The target was a CHRD domain-containing protein from Algoriphagus: MKKLLLGLIVAIGFFSCTDTASDKYTGNQVQYQLFQASDFNYTGLVTIKELIGGNLELSIRMEGERGDRDTQYPAHLHFGGYDTPNAQIAFMLNPVDAHDLESTTVLEQLTDGNRLLYDEILGFKGHVKVHLASDGPDYETILVAGNIGALGHSMEFDREQMAICGKDF

The starting design was a 66-residue helical minibinder: NLEEIKRRLRIMIQMLQQKERQAERRLEDEEEDGEEEREEIEEMLFIIRKMIRYIRRMLEILDELA

A model of the two together, with the target as the first chain:
Amino acid sequence: MKKLLLGLIVAIGFFSCTDTASDKYTGNQVQYQLFQASDFNYTGLVTIKELIGGNLELSIRMEGERGDRDTQYPAHLHFGGYDTPNAQIAFMLNPVDAHDLESTTVLEQLTDGNRLLYDEILGFKGHVKVHLASDGPDYETILVAGNIGALGHSMEFDREQMAICGKDF
Amino acid sequence: NLEEIKRRLRIMIQMLQQKERQAERRLEDEEEDGEEEREEIEEMLFIIRKMIRYIRRMLEILDELA
């Protein structure tokens, strides 16, 4: 059946492309520190890698006590520095799984309608926050936070200057 | 303000996409789900995907008005 053979070839091609890690990255990457932002003893690292095709892959790796497989820590990319009041969400990142303390997200169109390109990162003003929970009072507890892009090369973090994101209209 | 409406719609899409990915992971972890739970998750996915499609259609309309 010629249609079955054609469908099989397309499926095999897609699997092969997704399994080759070195072939999906351009080799461009940058890293930013995530600092402890609560009494919970976590730190972290953001790694931003450029994918073939121009989208960015943003990965979070936290260090600290591992949790259960059912526990996830919500993560957001925001515009502006971590001290920006009512900073708008730029992208809803995949949550950090507590059991391995990792998250990987492909950044597509941001909430402002733009796509962030690798060459634009050094001028981009943004920050990442990882929350203890998705709702309730624990949502306001930030496990780690840090600037990326234009403000992201500072090695100084002042937890008391970190803006607490309430509901913003 | 048209741009603020578009921004809020894009946030809604990303929130729904996060829920979609969480539900898809639950389906892949089949050892913990019963048949009734799988059917409930699949129904939720159908609704989430429909909502995303409608919001994308609204964004397309708003983009053409600009």
């Amino acid at each position: 059946m010629k249609k079955l053979l054609l469908g099989l070839i397309v499926a095999i091609g897609f699997f092969s492309c997704t399994d080759t890690a070195s072939d999906k990255y351009t080799g461009n990457q940058v890293q930013y520190q995530l600092f402890q932002a609560s009494d919970f003893n976590y730190t972290g690292l953001v790694t931003i890698k450029e994918l073939i095709g121009g989208n960015l892959e943003l990965s979070i790796r936290m260090e600290g006590e591992r949790g259960d497989r059912d526990t996830q820590y919500p993560a957001h990319l925001h515009f502006g520095g971590y001290d920006t009041p009512n900073a708008q969400i730029a992208f809803m990142l995949n949550p950090v799984d507590a059991h391995d303390l990792e998250s990987t997200t492909v950044l597509e169109q941001l909430t402002d309608g733009n796509r962030l390109l690798y060459d634009e990162i050094l001028g981009f003003k943004g920050h990442v926050k990882v929350h203890l929970a998705s709702d309730g009072p624990d949502y306001e507890t930030i496990l780690v936070a840090g600037n990326i892009g234009a403000l992201g090369h500072s090695m100084e973090f002042d937890r008391e200057q970190m803006a607490i994101c309430g509901k913003d209209f | 303000n048209l741009e603020e409406i578009k921004r809020r719609l894009r946030i809604m899409i990303q929130m729904l996409q996060q829920k979609e990915r969480q539900a898809e992971r639950r389906l892949e972890d089949e050892e913990e789900d019963g048949e009734e739970e799988r059917e409930e998750i699949e129904e939720m996915l159908f609704i989430i995907r429909k909502m995303i499609r409608y919001i994308r259609r609204m964004l397309e309309i708003l983009d053409e008005l600009a």

The site spanned the target's strand residues Ala90, Phe91 and Met92, the loop residues on either side, and a loop running from Glu108 to Gly113. The binder laid its first helix across this surface, with Arg7, Arg10 and Ile11 at target Thr111, Gln14 and Met15 at Met92, and Gln18 and Arg21 at Leu93 and Asn94.

All structures and binding changes described here were computed, and none was measured in the lab. Each mutant was built on the best design so far, called the baseline, and compared with it.

## Mutant 1: R8H/Q14N

In the binder's first helix, Arg8 rested against target Phe169, while Gln14 lay on Phe91 and Met92 and hydrogen-bonded to the backbone of Met92 and Gln109. According to the prediction, R8H/Q14N bound worse than the baseline. It had no reliable placement on the target. Asparagine is one carbon shorter than glutamine and may have been unable to bridge both backbone sites, although the histidine could also have contributed.

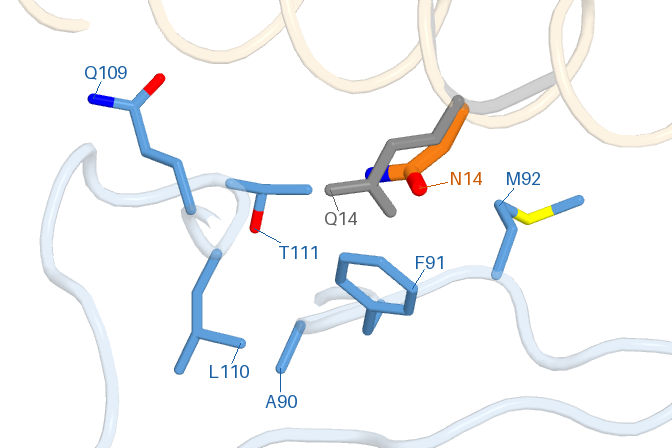
Q14N overlaid on the baseline's pose near target Phe91, Met92 and Gln109, with the old side chain gray, the new one orange and target residues blue. These views use one predicted model apiece and draw its polar contacts as dashes; only those that persist from model to model count as bonds in the text.

## Mutant 2: R7W/R10V/R25N/E32Y

Binder Arg7 touched target Gln88 and Thr111, and Arg10 lay against Thr111 and Gly113, hydrogen-bonding to the Thr111 backbone. Arg25 grazed Gln72 and Asp97, and Glu32, in the binder's loop, had no lasting contact. Once these changes were introduced, predicted binding weakened, and the docking became uncertain. Valine's side chain cannot donate a hydrogen bond, which made position 10 one suspect among four.

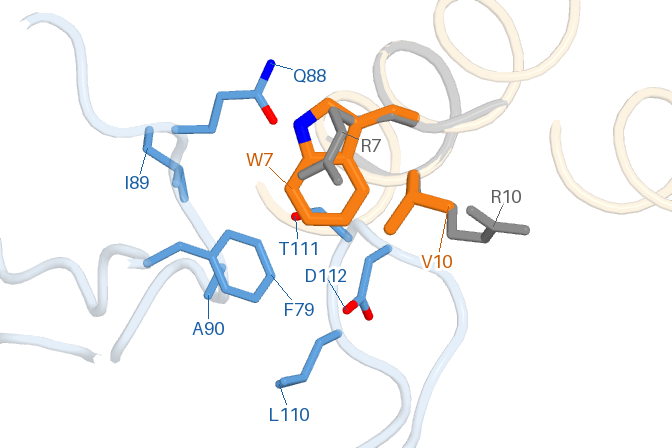
R10V and R7W overlaid on the baseline's pose near target Gln88, Thr111 and Asp112.

## Mutant 3: I11L

Binder Ile11 touched only target Thr111. Against the baseline, I11L was predicted to give a better binder. Leu11 kept Thr111 and also reached Ile89, Met92 and Asp168. Target Asp168 gained a salt bridge from binder Arg7 and a backbone hydrogen bond from Arg8. Leucine branches farther from the backbone than isoleucine, which probably let it fit the nonpolar patch of Ile89 and Met92. This mutant became the baseline.

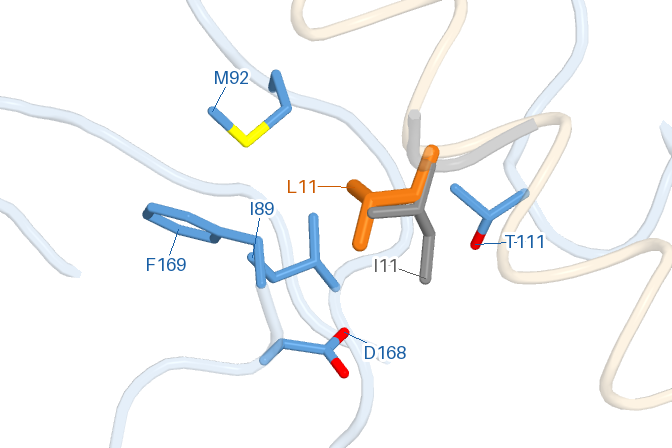
I11L with target Ile89, Met92, Thr111 and Asp168.

## Mutant 4: E4Q/R25Q

Binder Glu4 brushed target Gln88, and Arg25 by now formed a salt bridge with Asp97. In this binder, E4Q/R25Q reduced predicted binding. Gln4 still only brushed Gln88, Gln25 lost touch with the target, and binder residues 7, 8 and 11 let go of Asp168. The missing charge pairs offered a likely explanation, though neither change was tested alone.

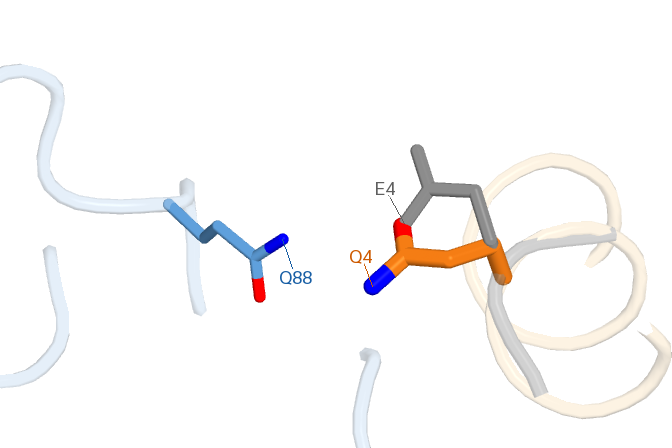
E4Q beside target Gln88.

## Mutant 5: R7V/R10T/Q14N/Q18L

Binder Arg7 paired with target Asp168, while Arg10, Gln14 and Gln18 hydrogen-bonded to the target's backbone at Thr111, Met92, Gln109 and Leu93. According to the prediction, this mutant bound far worse than the baseline, and no dependable complex emerged. Bonds to backbone demand precise reach and direction, so shortening or removing several polar side chains at once probably left the helix unanchored.

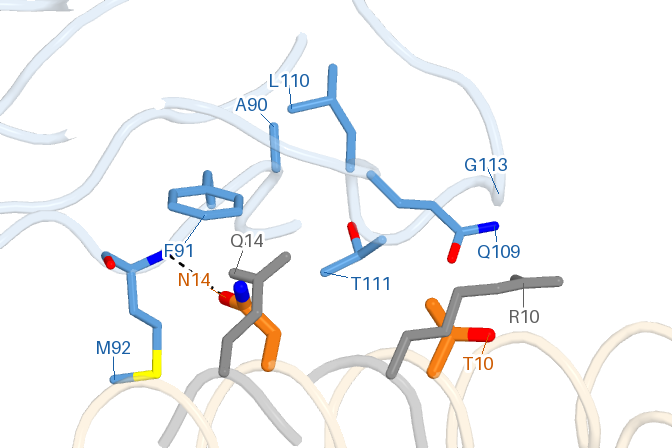
Q14N and R10T with target Met92, Gln109, Thr111 and Gly113.

## Mutant 6: R10K

Binder Arg10 lay along target Thr111 and Gly113 and donated a hydrogen bond to the Thr111 backbone. Once R10K was introduced, the design became a far weaker binder in the prediction, with no trustworthy pose. Lysine kept the positive charge, so charge alone was evidently insufficient. The loop seemed to need arginine's longer reach and its flat guanidinium group, which can both pack and donate hydrogen bonds.

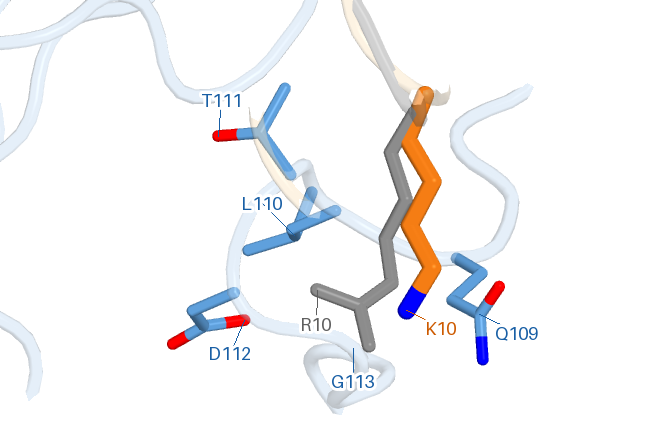
R10K with target Gln109, Thr111 and Gly113.

## Mutant 7: R7I

Binder Arg7 touched target Gln88 and Thr111 and formed a salt bridge with Asp168. Against the baseline, R7I was predicted to leave a poorer binder. Ile7 kept the contacts with Gln88 and Thr111, but the salt bridge vanished, as did the contact between Leu11 and Asp168. The cost probably came from releasing Asp168 with nothing gained in return.

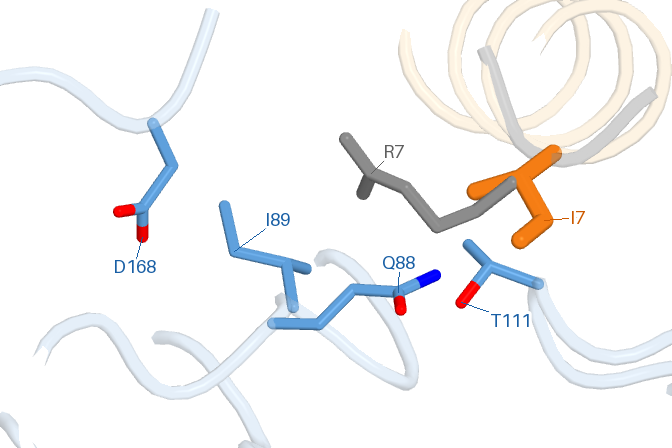
R7I with target Gln88, Thr111 and Asp168.

## Mutant 8: Q18V/R25K

Binder Gln18 hydrogen-bonded to the backbone of target Leu93 and touched Pro95, while Arg25 paired with Asp97. In this binder, Q18V/R25K boosted predicted binding. Val18 settled against Met92, Lys25 only grazed Asp97, and binder Gln22 gained a hydrogen bond to target Gln72. Extra nonpolar cover for Met92 and the new bond may have outweighed the polar contacts given up. Both changes entered the baseline, with their separate shares unknown.

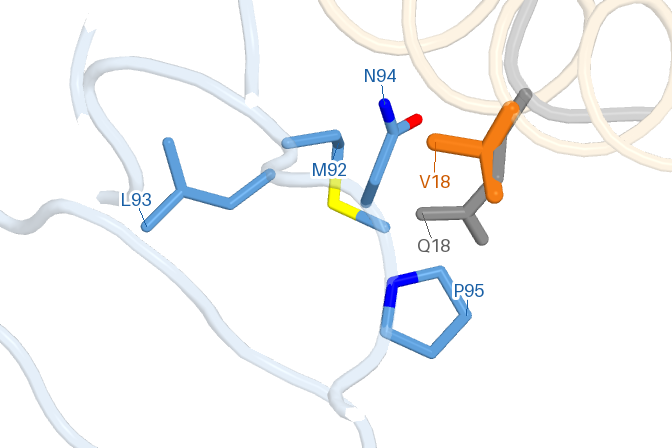
Q18V with target Met92, Leu93 and Pro95.

## Mutant 9: R7I/D63A

Binder Arg7 still paired with target Asp168, whereas Asp63, in the second helix, had no regular partner on the target. According to the prediction, R7I/D63A bound worse than the baseline. Ile7 touched Gln88 and Thr111, Ala63 remained uninvolved, and both contacts from positions 7 and 11 to Asp168 disappeared. The resemblance to mutant 7 pointed to R7I as the cause.

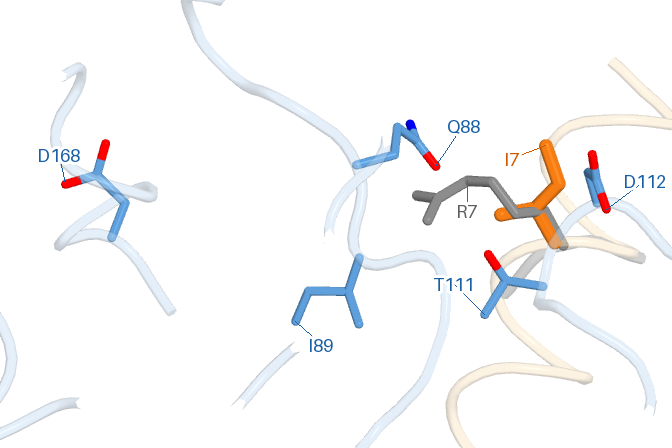
R7I with target Gln88, Ile89, Thr111 and Asp168.

## Mutant 10: E64A

Binder Glu64 sat near the end of the second helix, without a stable target contact. Once E64A was introduced, predicted binding was neither appreciably tighter nor weaker. Ala64 made no contact either, suggesting that this charge mattered little to the interface. The change was not kept.

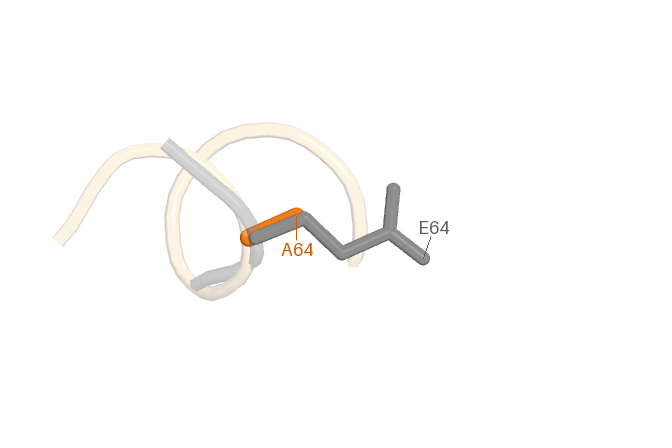
E64A, with no target residue near enough to be drawn.

## Mutant 11: R7T/R21M

Binder Arg7 held target Asp168, and Arg21 lay against Asn94 and hydrogen-bonded to it. Against the baseline, R7T/R21M was predicted to give a far poorer binder. The binder docked differently, with Thr7 skimming Glu108 and Gln109, and Met21 against His76, Ile89, Tyr139 and Phe169. Losing polar contacts at both ends of the binding face may have allowed methionine to find another nonpolar patch.

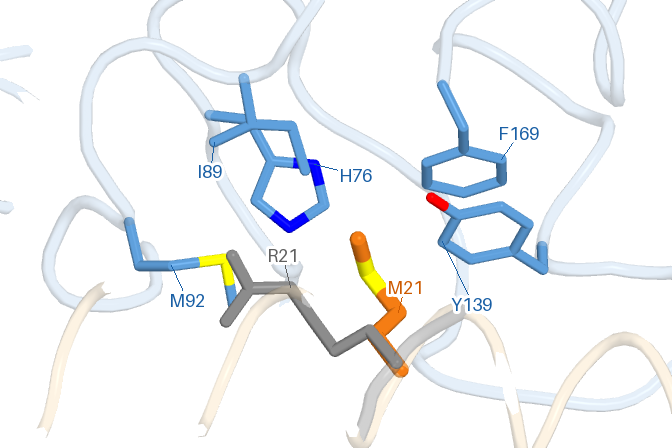
R21M, with the two binders superimposed, near target His76, Ile89, Tyr139 and Phe169.

## Mutant 12: E31P

Binder Glu31 lay in the loop between the helices and did not consistently meet the target. In this binder, E31P left predicted binding about the same. Pro31 also stayed clear of the target. Proline restricts the backbone, but the loop apparently accommodated it. The baseline retained Glu31.

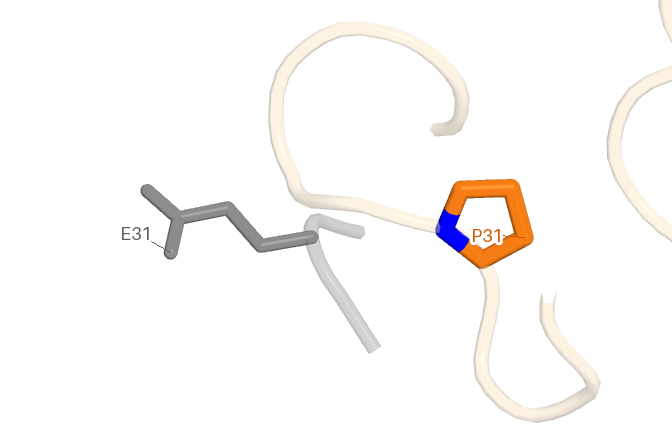
E31P, with the two binders superimposed and no target residue near enough to be drawn.

## Mutant 13: E3K/R7I/R21Q/E28R

Binder Glu3 and Glu28 had no lasting target contacts, Arg7 paired with target Asp168, and Arg21 hydrogen-bonded to Asn94. According to the prediction, this mutant bound better than the baseline, and all four changes were carried forward.

Lys3 and Arg28 stayed off the target, Ile7 touched Thr111, and Gln21 rested on Asn94 without the hydrogen bond. Asp168 was released again, but this time binder Arg10 gained contact with target Gln109, and binder Gln17 hydrogen-bonded to Glu108. A closer hold on that loop may have repaid the loss. No single change could take credit, and R7I's effect evidently had to be judged in context.

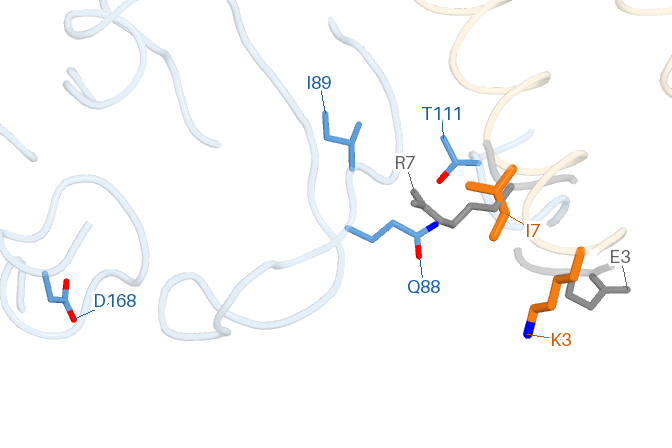
R7I and E3K with target Gln88, Thr111 and Asp168.

## Mutant 14: Q22M

Binder Gln22 hydrogen-bonded to target Gln72 and leaned on Pro95. Once Q22M was introduced, the design was predicted to bind about as well as before. Met22 kept the Pro95 contact without the hydrogen bond, so that bond was probably worth little, or methionine's packing made up for it. Gln22 stayed in the baseline.

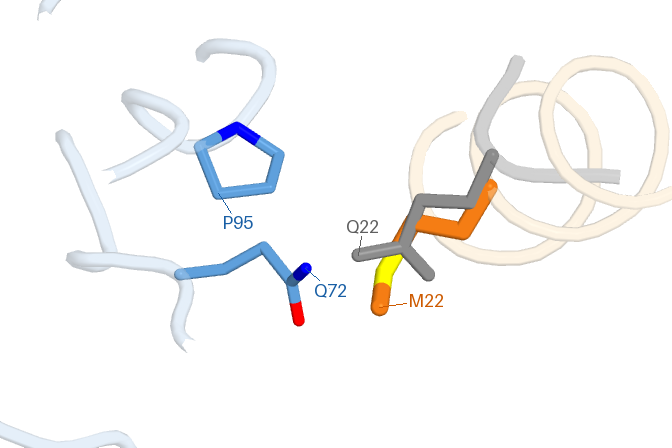
Q22M with target Gln72 and Pro95.

## Mutant 15: R10W/Q14V/V18I/Q22W

Binder Arg10 and Gln14 bonded to the target's backbone, Val18 covered Met92 and Pro95, and Gln22 met Gln72 and Pro95. Against the baseline, these changes were predicted to leave a poorer binder. It adopted another pose, in which none of the four new residues kept hold of the target. Greasier side chains apparently could not replace the directional bonds that had positioned the helix.

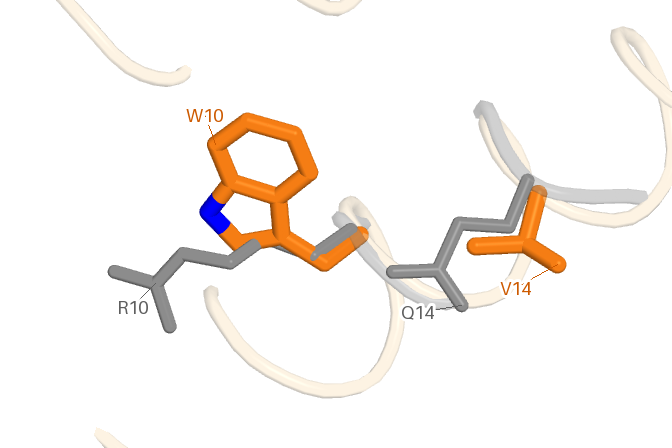
Q14V and R10W, with the two binders superimposed and no target residue near enough to be drawn.

## Mutant 16: I7T/Q21R/Q22M/E30D

Binder Ile7 touched target Thr111, Gln21 touched Asn94, and Gln22 met Gln72 and Pro95, while Glu30 had no steady partner. In this binder, the four changes reduced predicted binding. Thr7 touched Gln88 and Thr111, Arg21 hydrogen-bonded to Asn94 and the Met92 backbone, Met22 lay on Asn94 and Pro95, and Asp30 remained free. However, Arg10 lost Gln109 and Gln17 lost Glu108. Those two contacts, gained in mutant 13, may have been worth more than the new bonds.

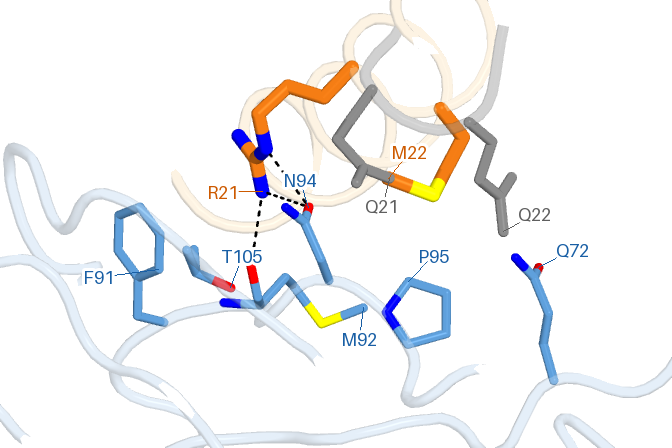
Q21R and Q22M with target Gln72, Met92, Asn94 and Pro95.

## Mutant 17: R10K/L11K/Q22A/K25Y

Binder Arg10 gripped the target's Thr111 loop, Leu11 lay on Ile89, Met92 and Thr111, Gln22 bonded to Gln72, and Lys25 now paired with Asp97. According to the prediction, this mutant bound far worse than the baseline, and its position on the target was unresolved. R10K alone had done similar damage, and a charged lysine facing Ile89 and Met92 probably did not help.

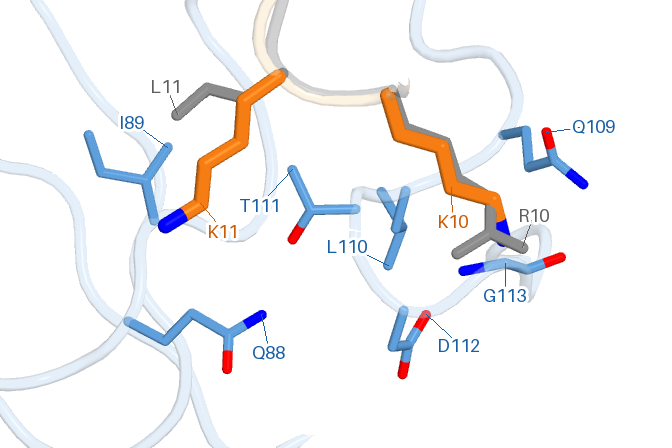
R10K and L11K overlaid on the baseline's pose near target Ile89, Gln109, Thr111 and Gly113.

## Mutant 18: I7V/R8E/M15E/Q22M

Binder Ile7 touched target Thr111, Met15 lay on Met92, and Gln22 met Gln72 and Pro95, while Arg8 no longer had a stable contact. Once these changes were introduced, predicted binding weakened. Val7, Glu15 and Met22 still touched Thr111, Met92 and Pro95 respectively, Glu8 stayed free, and Gln21 slipped off Asn94. The contacts explained little, though placing a carboxylate against nonpolar Met92 may have been costly.

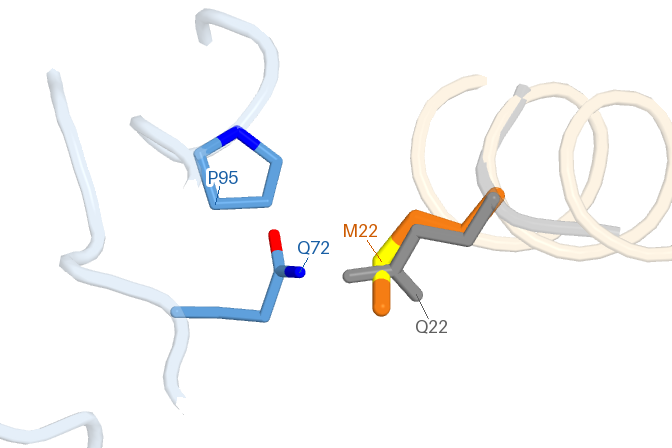
Q22M beside target Gln72 and Pro95.

## The final design and the target's preferences

The best design overall was mutant 13, carrying E3K/R7I/I11L/Q18V/R21Q/R25K/E28R. It was predicted to bind far better than the starting design, with a confidently modelled interface.

Its sequence was: NLKEIKIRLRLMIQMLQVKEQQAEKRLRDEEEDGEEEREEIEEMLFIIRKMIRYIRRMLEILDELA

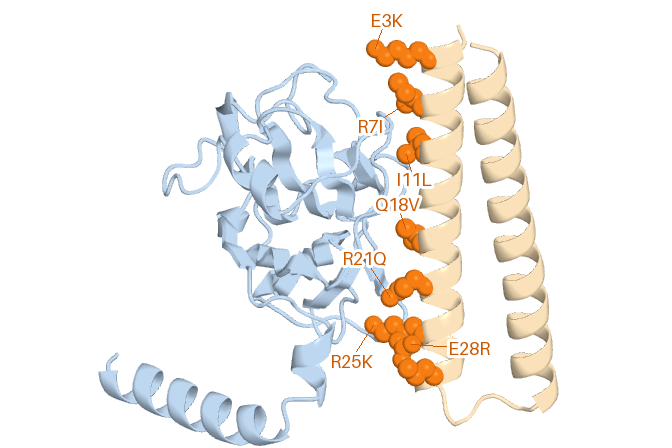
The final complex, with the target pale blue, the binder pale orange and side chains that differ from the start as orange spheres.

The predictions favored a helix that combined hydrogen bonds to the target's backbone with nonpolar cover for Met92. The clearest requirement was arginine at binder position 10, against the Thr111 loop, where even lysine fell short. Gln14, bridging the backbone of Met92 and Gln109, also appeared important, although it was never changed alone. Around it, the favored residues were Leu11, Met15 and Val18, covering target Ile89, Met92 and Pro95.

At the rim, binder Gln17 and Arg56 engaged target Glu108, Gln21 lay on Asn94, and Lys25 supplied a positive charge for Asp97. Position 22 accepted glutamine or methionine against Pro95, and positions 31 and 64 tolerated the changes tried. The predictions argued against replacing Arg10 or Gln14, putting charges against the Met92 patch, or giving up the Arg7 salt bridge to Asp168 without a compensating gain elsewhere.